# Substitutions in a minibinder against a LOB domain-containing protein

The target was a LOB domain-containing protein from Pentapetalae.

Target sequence: MAAGAGSPCGACKFLRRKCASDCIFAPYFCSEQGPARFAAIHKVFGASNVSKLLLHLPVHDRCEAVVTIAYEAQARIRDPVYGCVAHIFALQQQGIVRGANFST

Starting minibinder: PSSFKASPKTRRKAEKFMKKFNKKMKEIEESLKNGASGEEALERLKELAKELEDLSDEALILLMRKDKRLIPLVMMMMELQDEENQ

Predicted starting complex, target first:
Amino acid sequence: MAAGAGSPCGACKFLRRKCASDCIFAPYFCSEQGPARFAAIHKVFGASNVSKLLLHLPVHDRCEAVVTIAYEAQARIRDPVYGCVAHIFALQQQGIVRGANFST
Amino acid sequence: PSSFKASPKTRRKAEKFMKKFNKKMKEIEESLKNGASGEEALERLKELAKELEDLSDEALILLMRKDKRLIPLVMMMMELQDEENQ
Repeated sequence: MAAGAGSPCGACKFLRRKCASDCIFAPYFCSEQGPARFAAIHKVFGASNVSKLLLHLPVHDRCEAVVTIAYEAQARIRDPVYGCVAHIFALQQQGIVRGANFST
Repeated sequence: PSSFKASPKTRRKAEKFMKKFNKKMKEIEESLKNGASGEEALERLKELAKELEDLSDEALILLMRKDKRLIPLVMMMMELQDEENQ
């Protein structure tokens, strides 16, 4: 049981590899849609860049990062040039509405 | 609470980049209103993303925590690095 008793997460299913108990992707790609979600992110960014991003981030920041890059991946699939520009401006509008904070 | 603490040097570099990023985003937005192409806007974003390469990992973390828009920009930086290796 120490080696993980369940099925592989969506990322490891997509990559066709064994899912370790400490898999960096597992917390974020376990749903039934996990493989499809990971496929989109993988197509746009590659597994290496996603892993680098997550390993750089503190654990508490990782979920938001995955949601963000999933939306960006979909936007770039729909429009490889303007998709990322549009997504960045959409995030800007969210920050304005929620009062993004840079105070000390 | 966070286990992450940025040095004063790191905070200054992140703040400097954030100021440049905000200025550049305003310029891109205005240029698009005036008919600039998506390709031109993307090129300007790639220029900003390339500047992220000069920042420490700590600065990048600080930026991404402060502003969600920096998350896709860091991914763009990583992609540009991959293109250089091909």

All structures and binding effects described here were predicted by computer, not measured in an experiment.

## 1. Mutant A41F + L45M

A41F and L45M, both in binder helix 2, left the modelled interface about as good as before. Ala41 had touched only the target's Val85, whereas phenylalanine also reached Cys84 and Ile88. Methionine gave up Leu45's packing against target Val85 and only grazed Ile88, so gain and loss may have cancelled. Neither was kept.

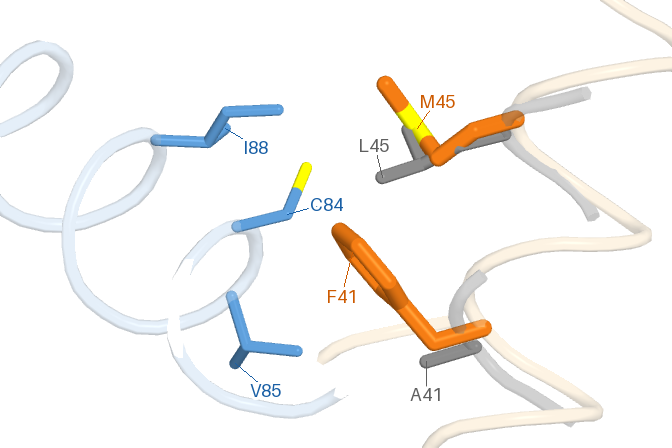
A41F and L45M beside target Cys84, Val85 and Ile88, with old side chains gray, new ones orange and target residues blue. Each close-up shows one of several predicted models, with close polar atoms joined by dashes; the description keeps to bonds found in a majority of the models.

## 2. Mutant L45N

L45N performed on a par with the starting design in silico and was not adopted. Asparagine traded leucine's hydrophobic contacts with the target's Val85 and Ile88 for a hydrogen bond to its His87. That bond may have compensated for the lost packing.

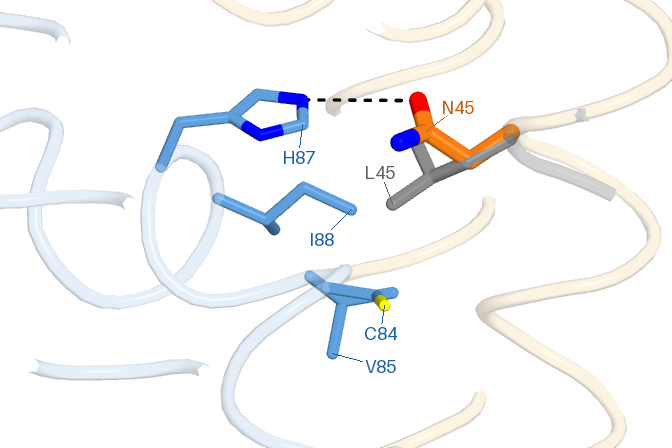
L45N with target Cys84, Val85, His87 and Ile88.

## 3. Mutant P72A

P72A, in binder helix 4, was expected to hurt binding and was dropped. The proline ring had rested against the target's Glu72, Ile88 and Leu91, but alanine reached only Ile88. The smaller side chain probably left this spot underfilled.

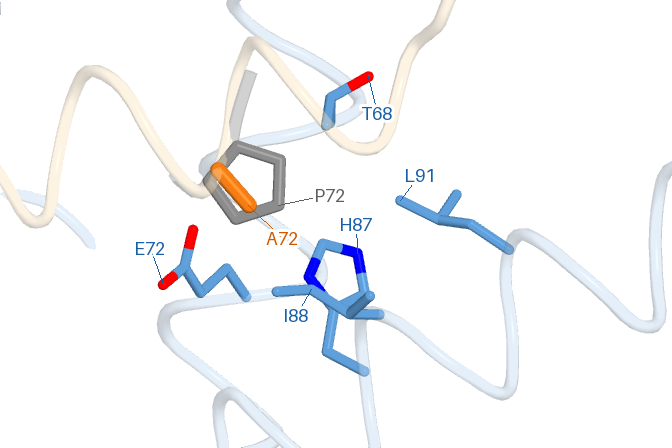
P72A with target Thr68, Glu72, His87, Ile88 and Leu91.

## 4. Mutant I61L + R65S

Combining I61L and R65S in helix 3 made no real difference by the score, so the starting design stayed. Leucine still touched target His56 but exchanged Pro58 for Leu57. Serine lost Arg65's salt bridge to target Asp61, and the binder's Asp57 let go of His56. Neither polar link seemed essential in this combination.

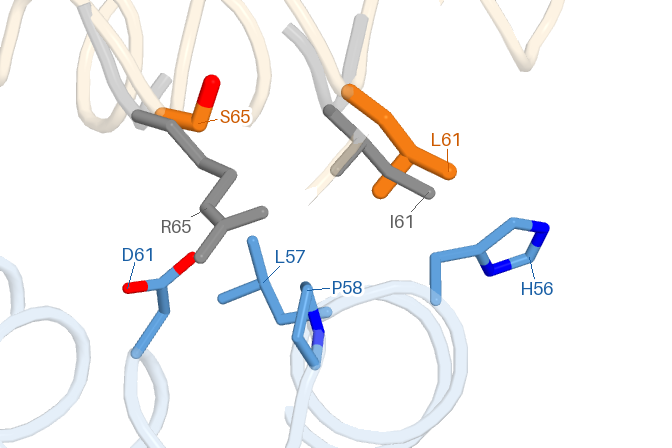
I61L and R65S with target His56, Leu57, Pro58 and Asp61.

## 5. Mutant L42E

With L42E in helix 2, the modelled interface deteriorated, and the mutant was set aside. Leucine had leaned on the target's Val81, while glutamate merely brushed Pro80, Val81, Cys84 and Val85. A carboxylate is costly to strip of water, and this largely nonpolar patch apparently offered nothing in return.

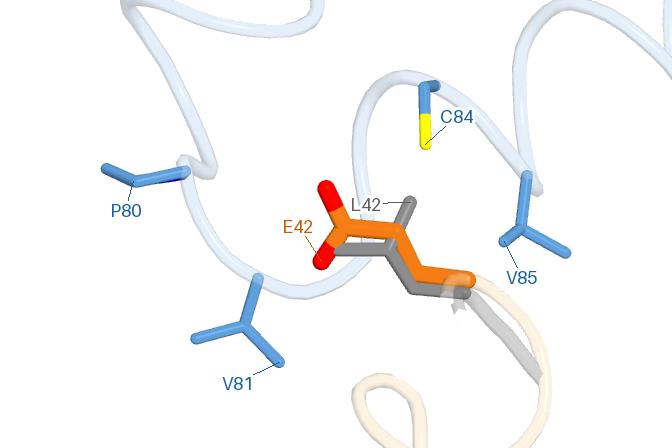
L42E with target Pro80, Val81, Cys84 and Val85.

## 6. Mutant D67S

D67S, in the loop between helices 3 and 4, was expected neither to help nor to hurt. Aspartate had no consistent partner on the target, and serine only skimmed its Gln94, suggesting a peripheral position. The binder's Arg69 gained a hydrogen bond to the backbone of target Ile88, without evident benefit. Asp67 stayed.

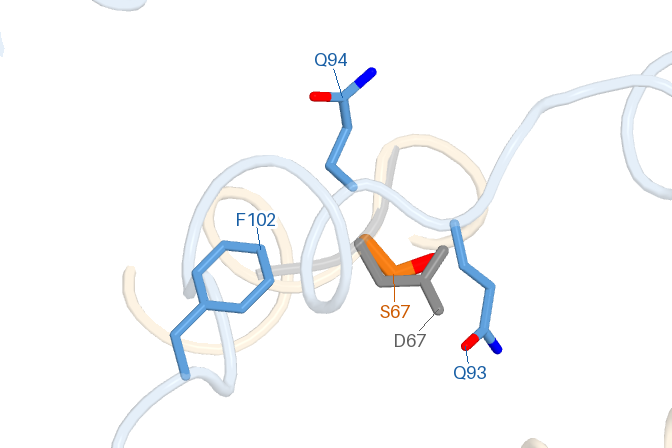
D67S with target Gln93, Gln94 and Phe102.

## 7. Mutant K66S + E79R

The mutant carrying K66S and E79R was expected to be a much weaker binder and was discarded. In helix 3, serine lost most of Lys66's contact with target Phe102. In helix 4, Glu79 had lain against target Phe45 and formed a salt bridge with Arg76; arginine replaced both with a hydrogen bond to the Val44 backbone. Reversing the charge near Arg76 was a plausible cause, though neither substitution was tested alone.

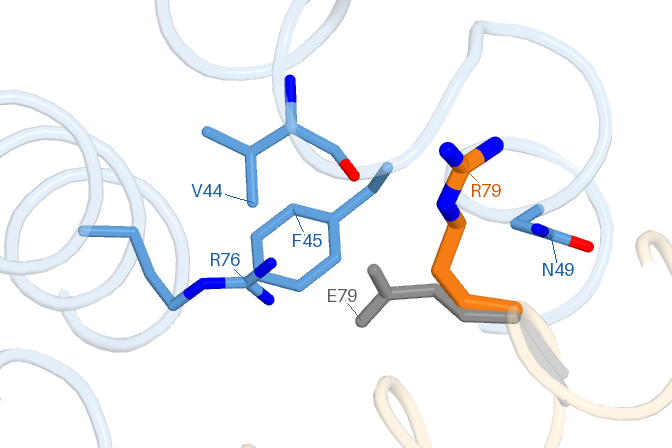
E79R with target Val44, Phe45, Asn49 and Arg76.

## 8. Mutant E29A + I71A

E29A with I71A underperformed badly in silico, and neither was retained. Alanine in helix 1 preserved Glu29's contact with target Phe89. In helix 4, Ile71 had fitted against target Ala65 and Thr68, but alanine hardly reached Thr68 and Ile69. The binder's Met25 and Leu45 also came away from target Ile88. Lost bulk at position 71 looked the likelier problem, although the pairing left that unproven.

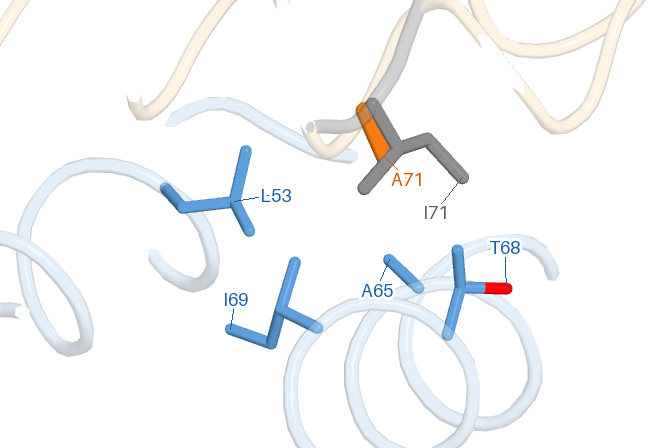
I71A with target Leu53, Ala65, Thr68 and Ile69.

## 9. Mutant I71K

I71K was inferior by the score, so isoleucine remained. Lysine touched the same target residues, Ala65 and Thr68, and the contacts alone did not explain the decline. A flexible, charged chain may have suited this site less than a branched hydrophobic one.

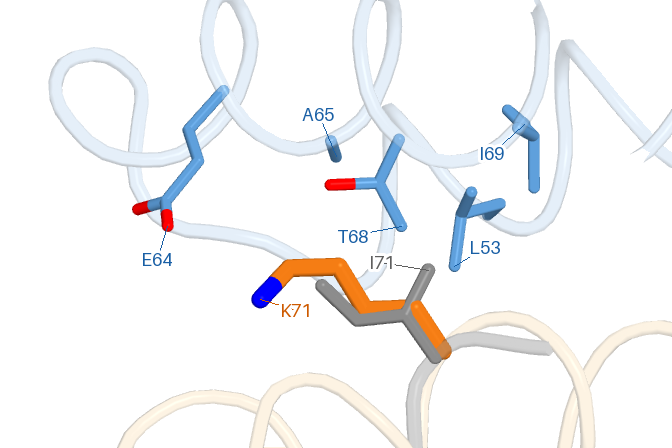
I71K with target Leu53, Glu64, Ala65, Thr68 and Ile69.

## 10. Mutant L42T

With L42T, the modelled interface improved, making this the best design so far. Where leucine had simply packed against target Val81, threonine hydrogen-bonded to that residue's backbone and nestled against Cys84. The binder's Leu45 reached Cys84 as well. Unlike glutamate, threonine probably fitted because it was compact and uncharged, with a hydroxyl for the backbone and a methyl for the nonpolar surroundings. L42T was carried into every later mutant.

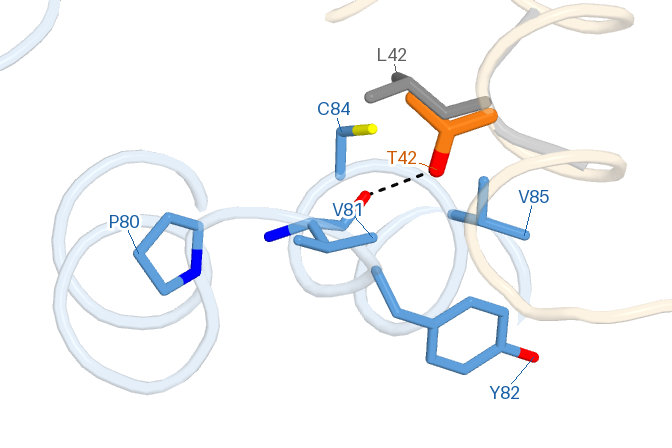
L42T with target Pro80, Val81, Tyr82, Cys84 and Val85.

## 11. Mutant G38Q + R65A

G38Q plus R65A was expected to hurt binding severely and was rejected. Glutamine in helix 2 packed against target Tyr82, which glycine had scarcely touched, while alanine lost Arg65's salt bridge to target Asp61. The binder's Leu32, Ala41 and Thr42 lost their respective contacts with target Tyr82, Val85 and Cys84. Since mutant 4 had tolerated losing that bridge, disturbance around helix 2 may have mattered more, but the effects could not be separated.

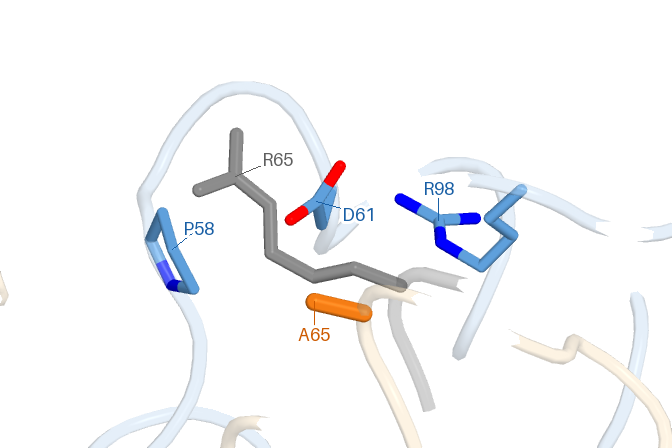
R65A with target Pro58, Asp61 and Arg98.

## 12. Mutant A41H

A41H underperformed the best design so far in silico and went no further. Histidine touched target Val85 just as alanine had, so the contacts gave no clear explanation. Size alone seemed an unlikely cause, because phenylalanine had been tolerated alongside L45M. The ring's polarity may have been unwelcome beside valine.

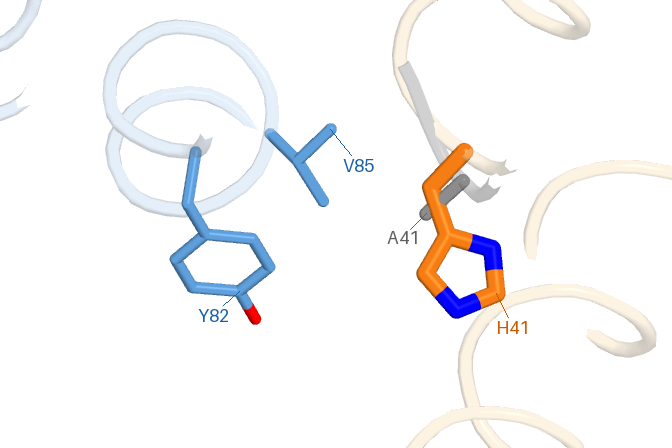
A41H with target Tyr82 and Val85.

## 13. Mutant D57A + M64I

D57A and M64I, both in helix 3, gave what was expected to be a weaker binder, and were not kept. Alanine could not make Asp57's hydrogen bond to target His56. Isoleucine, shorter than methionine, only grazed target Leu53 and Leu57, where Met64 had packed. Mutant 4 had lost the same hydrogen bond harmlessly, which tentatively pointed to position 64.

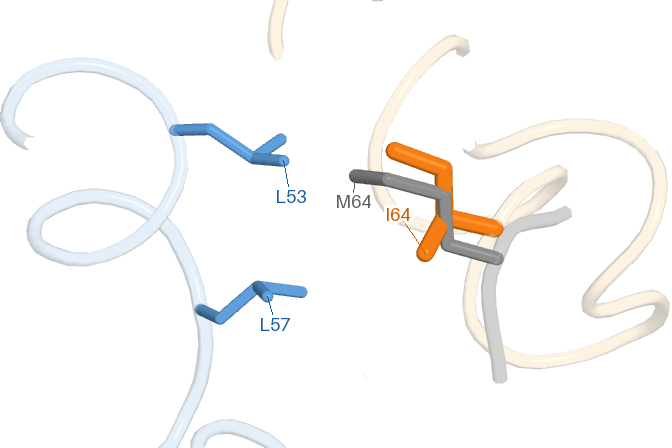
M64I with target Leu53 and Leu57.

## 14. Mutant M25Q + D82H

The modelled interface deteriorated sharply with M25Q and D82H, and both were dropped. Glutamine in helix 1 largely lost Met25's hydrophobic packing against target Ile88 and Phe89. In helix 4, histidine abandoned Asp82's hydrogen bond to target Asn49, bonding instead to the backbone of His42 and Lys43 and lying against Val44, Phe45 and Gly46. Contacts changed across helices 1, 2 and 4, suggesting a shifted pose that the new bonds did not pay for.

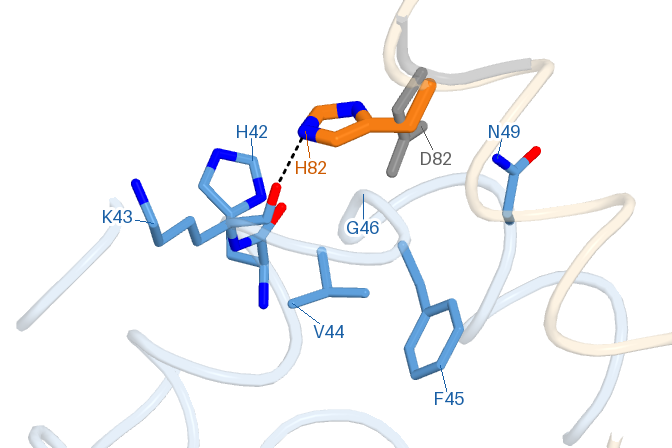
D82H with target His42, Lys43, Val44, Phe45, Gly46 and Asn49, the old binder overlaid on the new pose.

## 15. Mutant I28V + D82S

By the score, I28V with D82S was inferior to the best design so far, which stood. Valine in helix 1 still touched target Phe89, and serine preserved the hydrogen bond to target Asn49. With the same partners retained, the contacts did not account for the result.

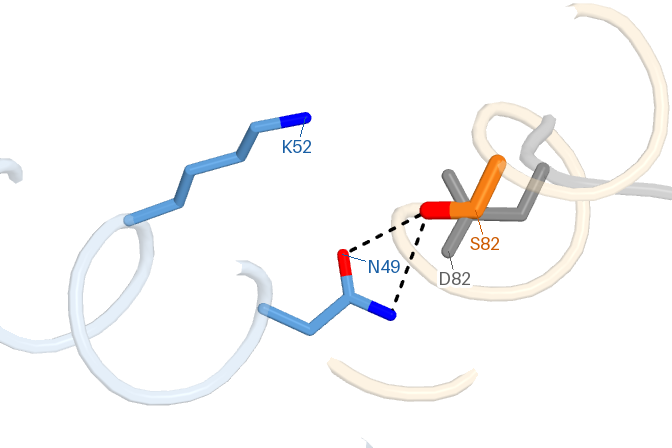
D82S with target Asn49 and Lys52.

## 16. Mutant G38P

G38P left predicted binding essentially unchanged and was not taken forward. Proline packed against target Tyr82 more firmly than glycine, but the binder's Ala41 lost target Val85. Proline is often tolerated near the start of a helix, and here it seemed merely to swap one contact for another.

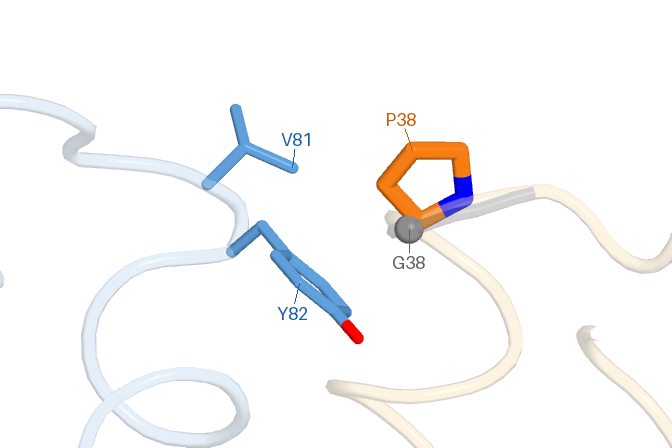
G38P with target Val81 and Tyr82.

## 17. Mutant P72K

P72K was expected to hurt binding greatly, so proline stayed. Lysine formed a salt bridge with the target's Glu72 and touched Thr68, His87 and Leu91, but lost proline's contact with Ile88. The binder's Ile28, Leu32 and Ala41 also parted from target Phe89, Tyr82 and Val85, respectively. Taken with P72A, this suggested a snug site that alanine underfilled and lysine crowded.

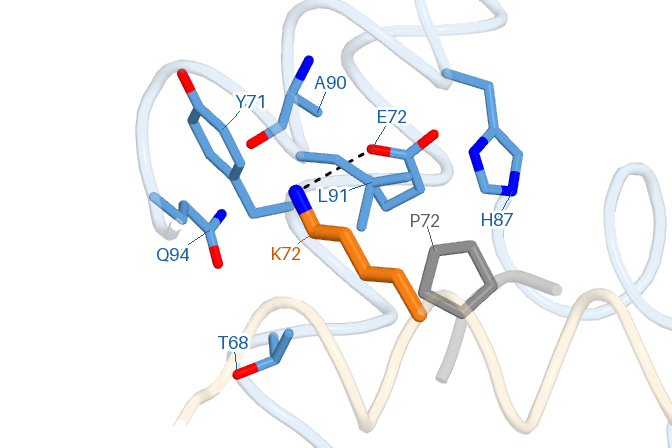
P72K with target Thr68, Tyr71, Glu72, His87, Ala90, Leu91 and Gln94.

## 18. Mutant I61T + R65M

I61T with R65M outperformed the best design so far in silico, and both were kept. Threonine exchanged Ile61's packing against target His56 and Pro58 for a hydrogen bond to the His56 backbone. Methionine gave up the salt bridge to target Asp61 and took over the Pro58 contact. The binder's Met64 also gained target His56, and its Ile71 gained Leu53. The substitutions may have complemented each other, but neither could be credited alone.

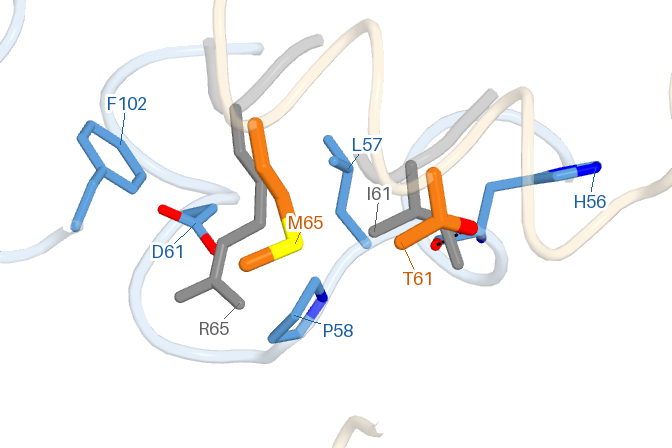
I61T and R65M with target His56, Leu57, Pro58, Asp61 and Phe102.

## What the predictions favored

The best design overall carried L42T, I61T and R65M. It was expected to be a much stronger binder than the starting design, and its interface was predicted with confidence.

Final minibinder: PSSFKASPKTRRKAEKFMKKFNKKMKEIEESLKNGASGEEATERLKELAKELEDLSDEALTLLMMKDKRLIPLVMMMMELQDEENQ

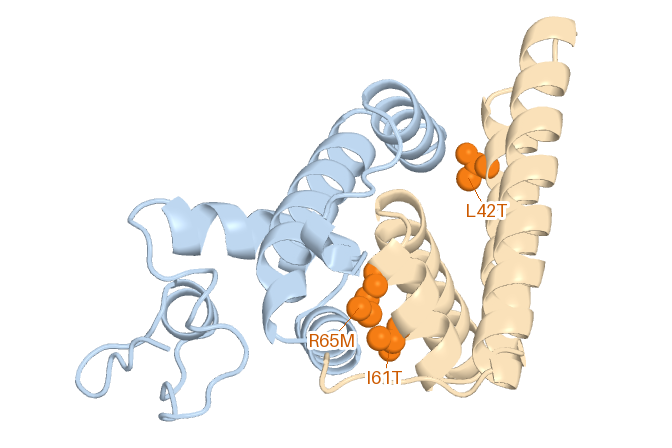
The final complex, with the target pale blue, the binder pale orange and side chains that differ from the start as orange spheres.

The predictions favored a largely hydrophobic interface. Binder Met25, Ile28, Ala41 and Leu45 covered the target's Cys84, Val85, Ile88 and Phe89, while Met64, Ile71 and Met75 gathered around its Leu53. Position 72 did best with compact proline, and position 71 with branched, nonpolar isoleucine. Evidence for methionine at 25 and 64 came only from paired substitutions, and Met75 was never varied.

Both gains included a threonine hydrogen-bonded to the target's backbone: binder Thr42 to Val81, and binder Thr61 to His56, with Met65 covering target Pro58. The model also retained salt bridges from binder Glu79 to target Arg76 and from binder Lys68 to target Glu64, plus a hydrogen bond from binder Asp82 to target Asn49. Binder positions 38, 45 and 67 accepted some change.

The predictions argued against glutamate at binder position 42, histidine at 41, lysine at 71 or 72, alanine at 72 and, less certainly, alanine at 71 or arginine at 79. Close-fitting, uncharged side chains were favored on the target's nonpolar patches, even over one that offered a new salt bridge.